# Mutating an antibody Fv against a RinA-family phage activator

A helix-borne tyrosine stood out in the binding site, forming an aromatic patch with a nearby phenylalanine amid polar and charged side chains. The target was a RinA-family phage transcriptional activator from Clostridia, possibly a single domain of it.

Target sequence: MQQLLYSGGESFIEIKTIERQLIKELKRNGLWNYGKEAITHTLHDIERFKKFITLIQDNAISSEEKYSAAIYVKTFNNSLKLLSNMIDERDFSIFYNYYVLDKNRNIISDALNIDVTTISRTKYKALRVLSIILYPDLNMLDMII

Starting Fv: VH: QVQLVQSGAEVKKPGSSVKVSCKASGGQILFSAISWVRQAPGQGLEWMGWILPIRDKKNYAQKFQGRVIITADESSNTAYMELNSLKSEDTAVYYCAKNLFGLPGGSDDLIRLILDIWGQGTMVTVSS VL: DIVLTQTPLSLPVSLGDQASISCRSSQSLLDSNGNNYLHWYLQKPGQSPKLLIYKASNRASGVPDRFSGSGSGTDFTLKISRVEAEDLGVYFCSQSVQDYIATFGAGTKLELK

Computed backbone of the complex, before any changes:
């Protein structure tokens, strides 16, 4: 924890310099990658979103479970709305077709007349923006130094 | 899999209005381009208009401009088509349909209407 | 306004026949990227339409390979290599070369002789 860094100016400078060097070493060794962690969590949230969409229609679960799923879906929709306003309309479409609708890259490539490598880069860039929307703290930790 | 389930058949008098619902399951209406298409008995298909809820975009065929209102409600995951000032020639089956590579489209293929998933249809009969 | 003309309007066949349905457009359906925005739908009796072919030649998911689409610009053809009973119904062509707009042909009824 960097509690001391935020409580004193002189202590902050000394601790920040040592922590900066340590963070560089951890990054070099793959042990400090909160951006990748945010991506992993975002992918899990997309899968949960898709599951909860079907659960809302399931008569076998309780009204309380349906209500919780509906709140999650609504909250996630708000994040997707924000994403759709922060990126190009085409880029959001590529993202949505790939990650939410589970269409493979070749199908999207044929439909949009865009090569597969462009789709791969575009979908990942959109996913990174969503990860910043969902997990801003984790992404900020990766930017230290 | 996305499915579209429409409201039941309606019998209406000339001059009245009808509002047909189209509830999505397995997907979110918010991110879908939804078109409305009708078919008079023994006739072909007639595109009426579409809505893209996330962009609050709509377009209506010229023939229906001023009489049709297409809306969507995110909370109920349902699209609606309202047709006003009904005439006997409005007797038809009304379909909702979802675009294949839905949403939202880029400037090219995803804006272009390719209707993949269709509702079961709603018969609207206009008679005195 | 783009007008789609289908021929024939009625196509009597025997099972196992090859069938061919034409759709002609009043304007080119080819966009600047080389894509033809001409689509084919089948409506079986008492059912909703089903997408068969999109962008002239691409089969939709689950559509058997006996269905094929061809053509470019203004002239398009749907072929069924061997007609089966489940192929009977009305075939519609549709265009969406204009953004936010779709139009349909009048339909071709594929029916038994």
């Amino acid at each position: 924890m960097q509690q001391l860094l935020y409580s004193g100016g002189e202590s902050f400078i000394e601790i920040k310099t040592i922590e900066r060097q340590l963070i560089k070493e951890l990054k070099r060794n793959g042990l400090w990658n909160y951006g990748k962690e945010a991506i992993t969590h975002t992918l899990h949230d997309i899968e949960r979103f898709k599951k909860f969409i079907t659960l809302i229609q399931d008569n076998a679960i309780s009204s309380e479970e349906k209500y919780s799923a509906a709140i999650y879906v609504k909250t996630f929709n708000n994040s997707l709305k924000l994403l759709s306003n922060m990126i190009d309309e085409r880029d959001f479409s590529i993202f949505y077709n790939y990650y939410v609708l589970d269409k493979n890259r070749n199908i999207i490539s044929d439909a949009l007349n865009i090569d597969v490598t462009t789709i791969s880069r575009t979908k990942y860039k959109a996913l990174r923006v969503l990860s910043i929307i969902l997990y801003p703290d984790l992404n900020m930790l990766d930017m230290i130094i | 899999q996305v499915q579209l389930v429409q409201s039941g058949a309606e019998v209406k008098k000339p001059g009245s209005s009808v509002k047909v619902s189209c509830k999505a399951s397995g997907g979110q209406i918010l991110f879908s381009a939804i078109s409305w298409v009708r078919q008079a008995p023994g006739q072909g298909l007639e595109w009426m208009g579409w809505i893209l809820p996330i962009r609050d975009k709509k377009n209506y065929a010229q023939k229906f401009q001023g009489r049709v209102i297409i809306t969507a409600d995110e909370s109920s995951n349902t699209a609606y088509m309202e047709l006003n000032s009904l005439k006997s020639e409005d007797t038809a089956v009304y379909y909702c349909a979802k675009n294949l590579f839905g949403l939202p489209g880029g400037s090219d293929d995803l804006i272009r209407l390719i209707l993949d998933i269709w509702g079961q249809g709603t018969m609207v009969t206009v008679s005195s | 306004d783009i007008v789609l003309t289908q021929t024939p309007l009625s196509l009597p066949v025997s099972l196992g026949d090859q069938a061919s349905i034409s759709c002609r457009s009043s304007q080119s359906l080819l966009d600047s990227n080389g894509n033809n925005y001409l689509h084919w739908y089948l409506q079986k009796p008492g059912q909703s339409p089903k997408l068969l072919i999109y962008k002239a030649s691409n089969r939709a998911s689950g559509v058997p390979d006996r269905f094929s689409g061809s053509g470019s610009g203004t002239d398009f053809t749907l072929k069924i290599s061997r007609v089966e009973a489940e192929d009977l119904g009305v075939y519609f062509c549709s265009q969406s070369v204009q953004d936010y707009i779709a139009t349909f042909g009048a339909g071709t009824k594929l029916e038994l002789k």

All structures and shifts in binding described here came from computation, and none was checked by experiment. Numbering is sequential along each chain and follows no antibody scheme. Antibody residues are marked heavy-chain or light-chain, and unmarked residues belong to the target.

At the start, heavy-chain Phe31 lay against that tyrosine, Tyr96, along with Asn77, Leu80 and Phe92. Heavy-chain Arg55 and heavy-chain Glu74 formed salt bridges with Glu89 and Lys81, respectively, while CDR-H3 and the light chain met the stretch from Ile107 to Asn113. Each design was built on and compared with the best one so far, called the reference.

## 1. Heavy-chain G102N and L103I

In CDR-H3, the glycine grazed Asn97, and the leucine brushed Phe92, Ser93 and Asn97. Predicted binding was reduced, so the starting Fv remained the reference. The variant could not be placed reliably on the target, leaving no contacts to explain the loss.

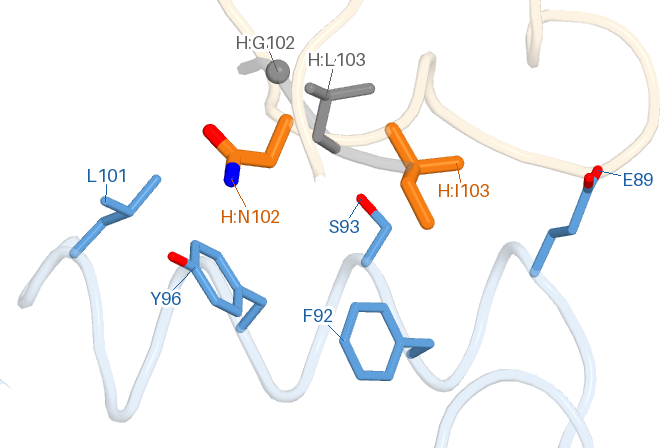
Heavy-chain G102N and L103I near Phe92, Ser93 and Tyr96, with old side chains gray, new ones orange and target residues blue. The close-ups each come from a single predicted structure, whose polar contacts are dashed; the text goes by what most predictions agree on, which may be fewer bonds.

## 2. Heavy-chain F101I and P104I

The phenylalanine rested on Ile107 and Ala111, and the proline on Glu89. Predicted affinity was much higher, and this design became the reference.

Heavy-chain Ile101 settled against Asn97, Ala111 and Leu112, the backbone of heavy-chain Ile104 hydrogen-bonded to Ser93, and light-chain Tyr37 gained a hydrogen bond to Asn113. An aliphatic side chain may have fitted beside Ala111 better than a ring, and replacing proline freed a backbone amide, but the two contributions could not be separated.

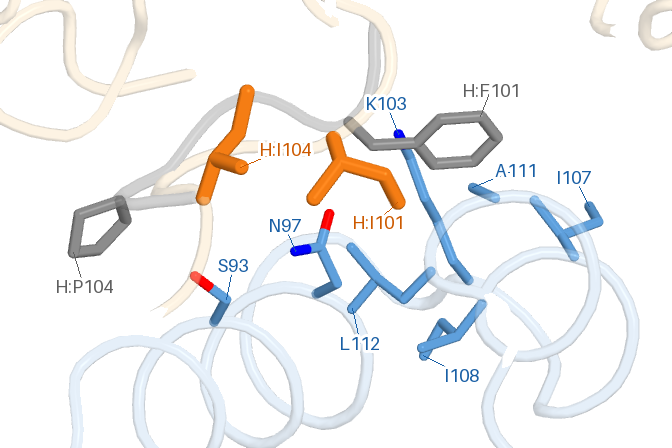
Heavy-chain F101I and P104I with Ser93, Asn97, Ile107, Ala111 and Leu112.

## 3. Heavy-chain G105W and D109N

The glycine made slight contact with Arg90 and Ser93, while the aspartate had no stable target partner. The modelled interface deteriorated. The tryptophan leaned on Glu89, and the bond from heavy-chain Ile104 to Ser93 disappeared, suggesting that the bulky ring displaced the loop.

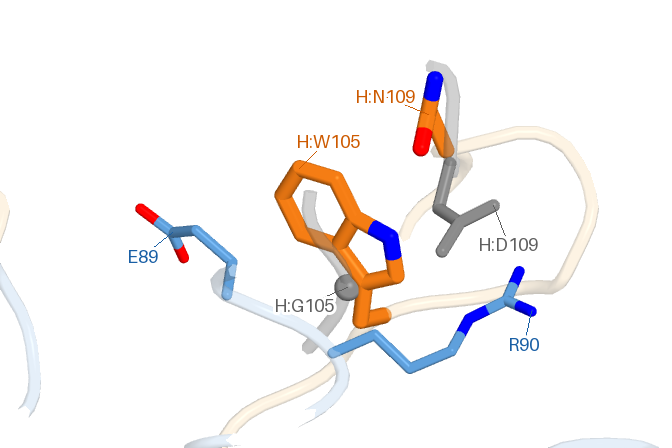
Heavy-chain G105W and D109N with Glu89 and Arg90.

## 4. Heavy-chain F31N and G105H

The CDR-H1 phenylalanine sat against Leu80, Phe92 and Tyr96, and the glycine skimmed Arg90 and Ser93. Predicted affinity was far lower, and no dependable binding geometry emerged. A small amide would cover the aromatic patch poorly, although the histidine may also have crowded CDR-H3.

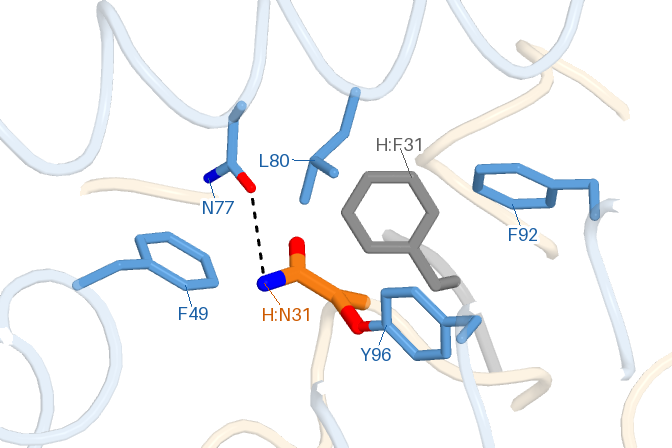
Heavy-chain F31N with Leu80, Phe92 and Tyr96.

## 5. Heavy-chain G27S and light-chain N58Q

The glycine lay just within reach of Ile53, as did the CDR-L2 asparagine of Asp110. Predicted binding was essentially unchanged, and the reference stood. The serine brushed Ile53 and Leu101, the glutamine brushed Asp110, and heavy-chain Ile104 lost its Ser93 bond. Both peripheral positions appeared to tolerate neutral polar side chains.

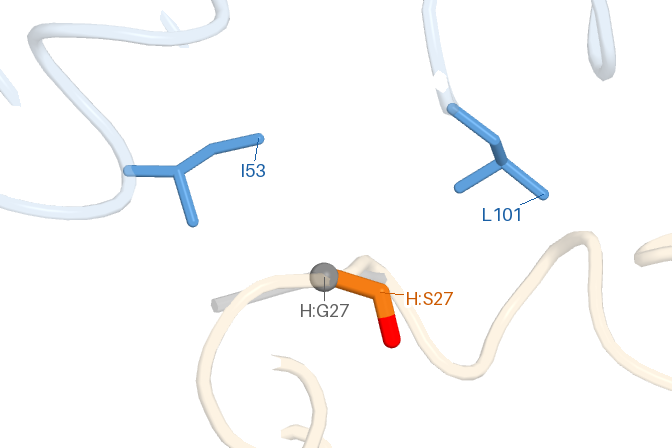
Heavy-chain G27S with Ile53 and Leu101.

## 6. Heavy-chain I101L and D109P

The isoleucine contacted Asn97, Ala111 and Leu112, whereas the aspartate made no lasting contact. Predicted affinity stayed about level, and neither mutation was kept.

The leucine held the same partners and added a backbone hydrogen bond to Asn97, while the proline stayed off the target. Ser93 lost its contacts with heavy-chain Leu103 and heavy-chain Ile104, so gains and losses may have cancelled.

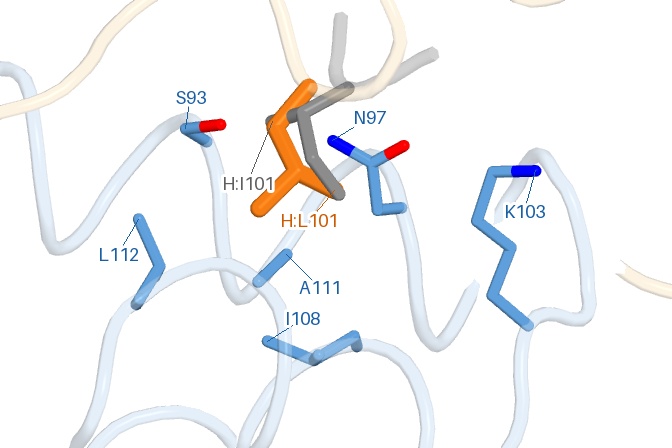
Heavy-chain I101L with Asn97, Ala111 and Leu112.

## 7. Heavy-chain G27V and light-chain N58D

The glycine lightly touched Ile53, and the asparagine Asp110. This pair reduced predicted binding.

The valine only grazed Ile53, Tyr96 and Leu101, while the aspartate put a negative charge near Asp110. Hydrogen bonds to Ser84, Ser93 and Asn113 were lost elsewhere. Repulsion was a plausible cause, since neutral glutamine had been tolerated, but the valine could have contributed.

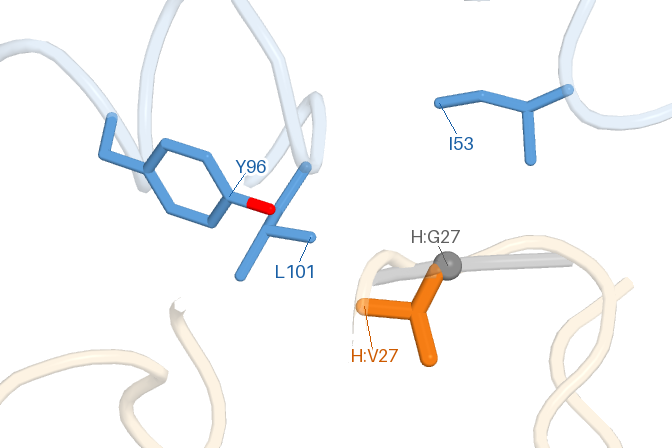
Heavy-chain G27V with Ile53, Tyr96 and Leu101.

## 8. Heavy-chain I101P and I104R

The first isoleucine lay against Asn97, Ala111 and Leu112, and the second bonded to Ser93 through its backbone. Predicted binding was sharply reduced, and the variant's placement was uncertain. Proline may have distorted the loop while removing hydrophobic contact, and the arginine's share remained unknown.

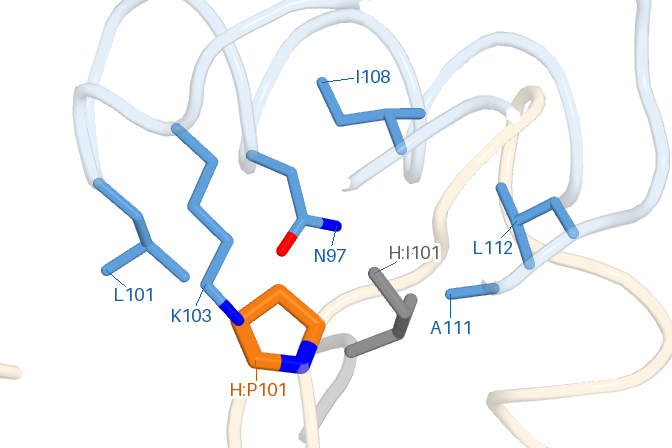
Heavy-chain I101P, laid onto the reference pose, with Asn97, Ala111 and Leu112.

## 9. Heavy-chain Q28I and F31L

The glutamine touched Ile53 and hydrogen-bonded to Asn77, while the phenylalanine covered Leu80, Phe92 and Tyr96. The modelled interface deteriorated badly.

The isoleucine kept Ile53 but lost the hydrogen bond. The leucine contacted Phe49 and Tyr96, with a backbone bond to the latter, but left Leu80 and Phe92. Heavy-chain Leu30 also came off Asn77 and Lys81. The original amide and ring probably helped hold CDR-H1 in position.

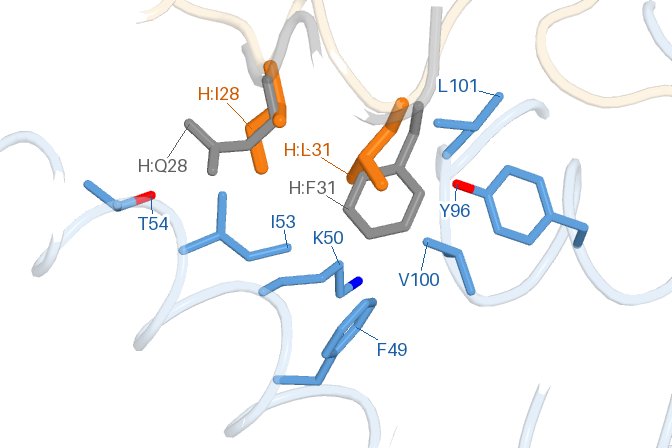
Heavy-chain Q28I and F31L with Phe49, Ile53 and Tyr96, the old binder laid onto the new pose.

## 10. Heavy-chain G105D and L115F

The glycine had glancing contact with Arg90 and Ser93, and the leucine had no consistent target partner. Predicted binding was improved, making this the new reference.

The aspartate only skimmed Ala111 and Leu112, and the phenylalanine stayed off the target. Elsewhere, heavy-chain Gln28 gained a backbone bond to Tyr96, and heavy-chain Ile101 gained one to Asn97 and reached Ile108. Backbone bonds from heavy-chain positions 100, 102 and 104 were lost. The benefit seemed indirect, perhaps a reseating of CDR-H3, and evidently did not require the bond between heavy-chain Ile104 and Ser93.

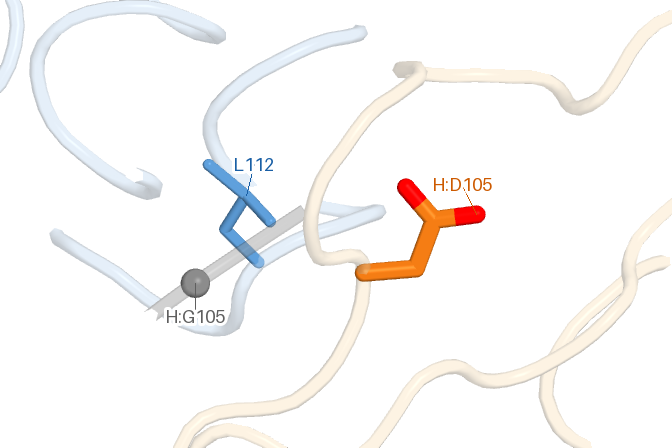
Heavy-chain G105D with Leu112, the old binder laid onto the new pose.

## 11. Heavy-chain I101N and light-chain Y54I

The isoleucine nestled among Asn97, Ile108, Ala111 and Leu112, its backbone bonded to Asn97. The framework tyrosine lay over Asp110 and Ala111. Predicted affinity was much lower, with no trustworthy pose. Putting a polar group in a largely hydrophobic site and removing a nearby ring may both have loosened the hold around Ala111.

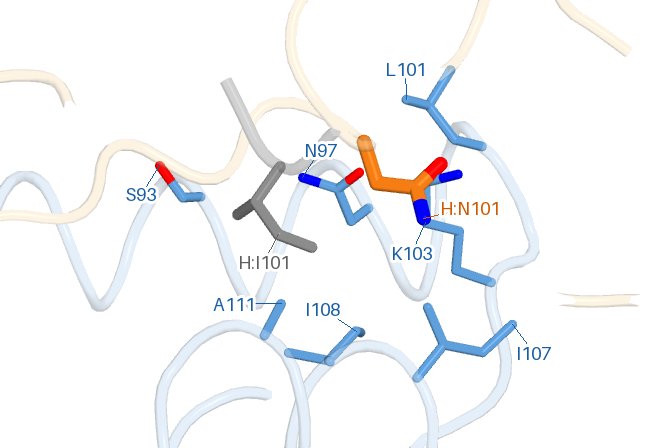
Heavy-chain I101N, laid onto the reference pose, with Asn97, Ile108 and Ala111.

## 12. Heavy-chain G102P and L103Q

In this reference the glycine had no persistent contact, while the leucine touched Phe92 and made a backbone bond to Ser93. A large reduction in predicted binding followed.

The proline merely brushed Ser93, and the glutamine Leu112. Heavy-chain Ile101 lost its Asn97 bond, and new contacts with Gln57 and Glu89 did not compensate. A stiffened backbone and lost hydrophobic cover on Phe92 were both plausible causes.

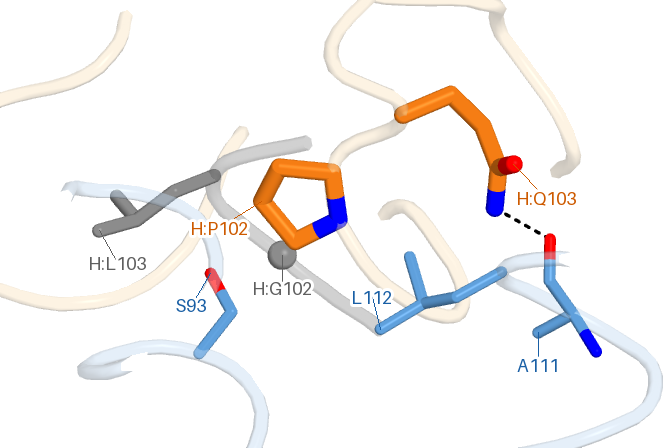
Heavy-chain G102P and L103Q with Ser93, Ala111 and Leu112, the old binder laid onto the new pose.

## 13. Heavy-chain G102P and light-chain Y100G

Neither the glycine nor the CDR-L3 tyrosine engaged the target steadily. The modelled interface deteriorated severely.

The proline pressed against Tyr96 and Asn97, while other heavy-chain loops lost hydrogen bonds to Tyr96 and Ser84 and a contact with Asn77. Both designs carrying this proline fared badly, suggesting a need for glycine's flexibility, although removing the tyrosine could also have disturbed the Fv itself.

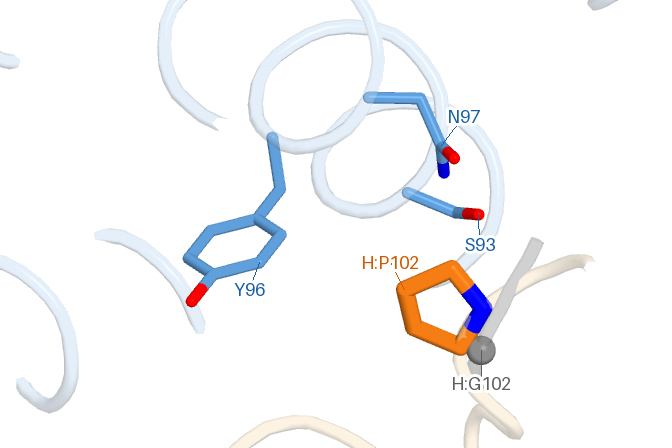
Heavy-chain G102P with Ser93, Tyr96 and Asn97.

## 14. Heavy-chain I54F and F115L

The CDR-H2 isoleucine rested on Lys81. The phenylalanine, here reverting to the original leucine, had no regular target contact. Predicted affinity was higher, and this design became the reference.

The new ring only grazed Ser84 and Glu89, and the leucine stayed off the target. Heavy-chain Leu100 regained a backbone bond to Lys103, and heavy-chain Lys98 no longer sat close to that like charge, though CDR-H1 lost a bond to Tyr96 and a contact with Asn77. Relief of repulsion may have helped, but the mutated residues' own contacts did not explain the gain.

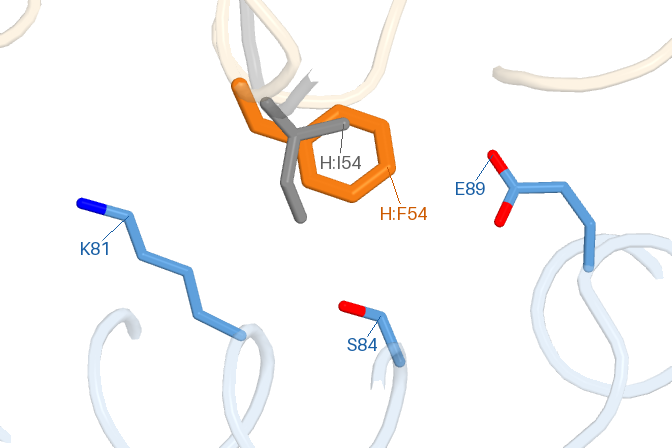
Heavy-chain I54F with Lys81, Ser84 and Glu89.

## 15. Heavy-chain R55G and L100M

The arginine formed a salt bridge with Glu89 and hydrogen bonds to Asn85 and the Ser84 backbone. The leucine's backbone bonded to Lys103. Predicted binding was greatly reduced.

The glycine retained none of the arginine's contacts, and heavy-chain Phe31 slipped off Lys81. Because the methionine preserved the Lys103 bond, loss of the arginine's polar network was the likelier cause.

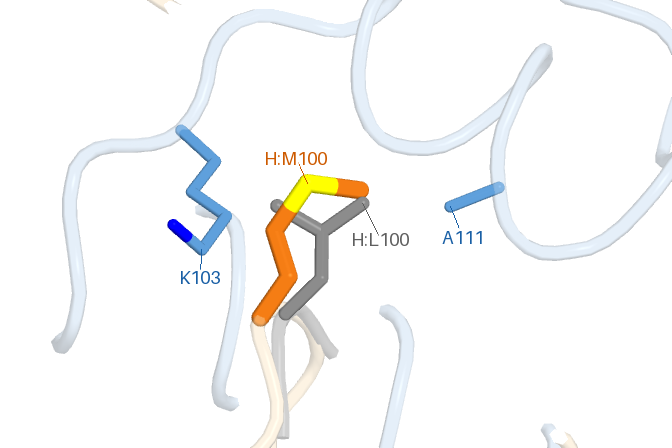
Heavy-chain L100M with Lys103 and Ala111.

## 16. Heavy-chain L100F and light-chain Y54S

The leucine held Lys103 through its backbone, and the tyrosine covered Asp110 and Ala111. Predicted affinity came out far lower.

The phenylalanine kept the bond and added contacts with Ile107 and Ala111, but the serine fell short of the target. Contacts with Glu89, Leu112 and Asn113 were lost elsewhere. Serine probably could not replace the tyrosine's broad face, though the new ring may also have crowded CDR-H3.

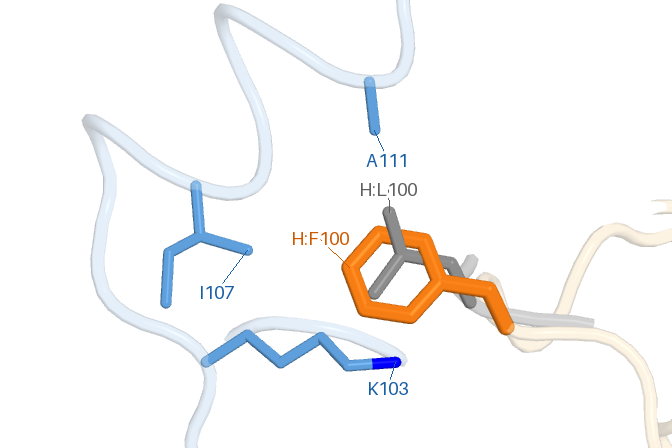
Heavy-chain L100F with Lys103, Ile107 and Ala111.

## 17. Heavy-chain I101Y and G102Q

The isoleucine sat against Asn97, Ala111 and Leu112, and the glycine's backbone bonded to Asn97. Predicted binding was strongly reduced, and the complex could not be modelled with confidence. The larger side chains may have overfilled a closely fitting stretch of the loop.

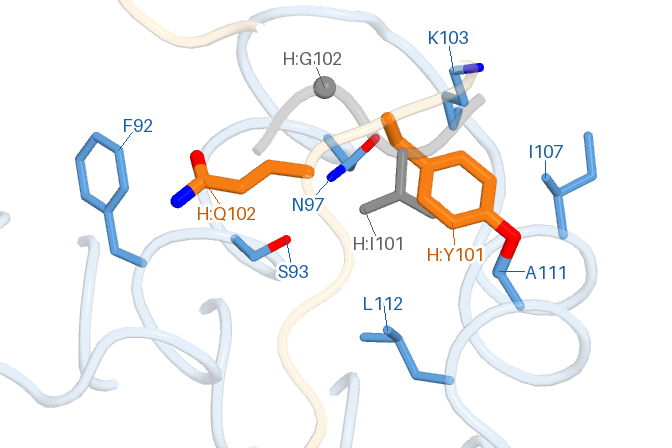
Heavy-chain I101Y and G102Q with Ser93, Asn97, Ala111 and Leu112.

## The resulting Fv and the target's preferences

Design 14 was the best overall, with a confidently modelled interface and much higher predicted affinity than the start. It carried heavy-chain I54F, F101I, P104I and G105D, with the light chain unchanged.

Final Fv: VH: QVQLVQSGAEVKKPGSSVKVSCKASGGQILFSAISWVRQAPGQGLEWMGWILPFRDKKNYAQKFQGRVIITADESSNTAYMELNSLKSEDTAVYYCAKNLIGLIDGSDDLIRLILDIWGQGTMVTVSS VL: DIVLTQTPLSLPVSLGDQASISCRSSQSLLDSNGNNYLHWYLQKPGQSPKLLIYKASNRASGVPDRFSGSGSGTDFTLKISRVEAEDLGVYFCSQSVQDYIATFGAGTKLELK

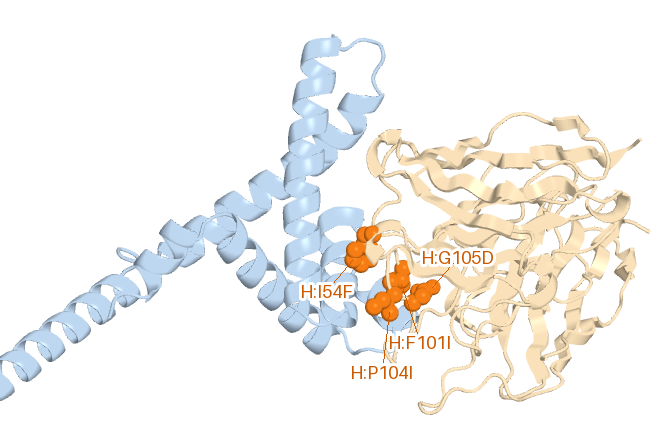
The final complex, with the target pale blue, the binder pale orange and side chains that differ from the start as orange spheres.

Because mutations came in pairs, preferences at single positions remained inferences. In CDR-H3, the predictions favored isoleucine or leucine at heavy-chain 101, against Asn97, Ala111 and Leu112. They also favored glycine at heavy-chain 102, leucine at 103 on Phe92 and Ser93, and isoleucine at 104 on Glu89 and Ser93. Aspartate at heavy-chain 105 and phenylalanine at heavy-chain 54 accompanied gains despite little direct contact.

Around that loop, the predictions favored aromatic rings at heavy-chain 31, on the Leu80, Phe92 and Tyr96 patch, and at light-chain 54, over Asp110 and Ala111. The preferred polar anchors were heavy-chain Gln28 for Asn77 and heavy-chain Arg55 for Ser84, Asn85 and Glu89. Heavy-chain Glu74 paired with Lys81, and light-chain Lys55 bonded to the backbone of Asp110 and Ala111, though neither was varied.

The predictions disfavored designs that removed those rings or anchors, put proline, asparagine or an aromatic residue at heavy-chain 101, replaced heavy-chain Gly102, added a bulky ring at heavy-chain 105, or brought a negative charge beside the target's Asp110.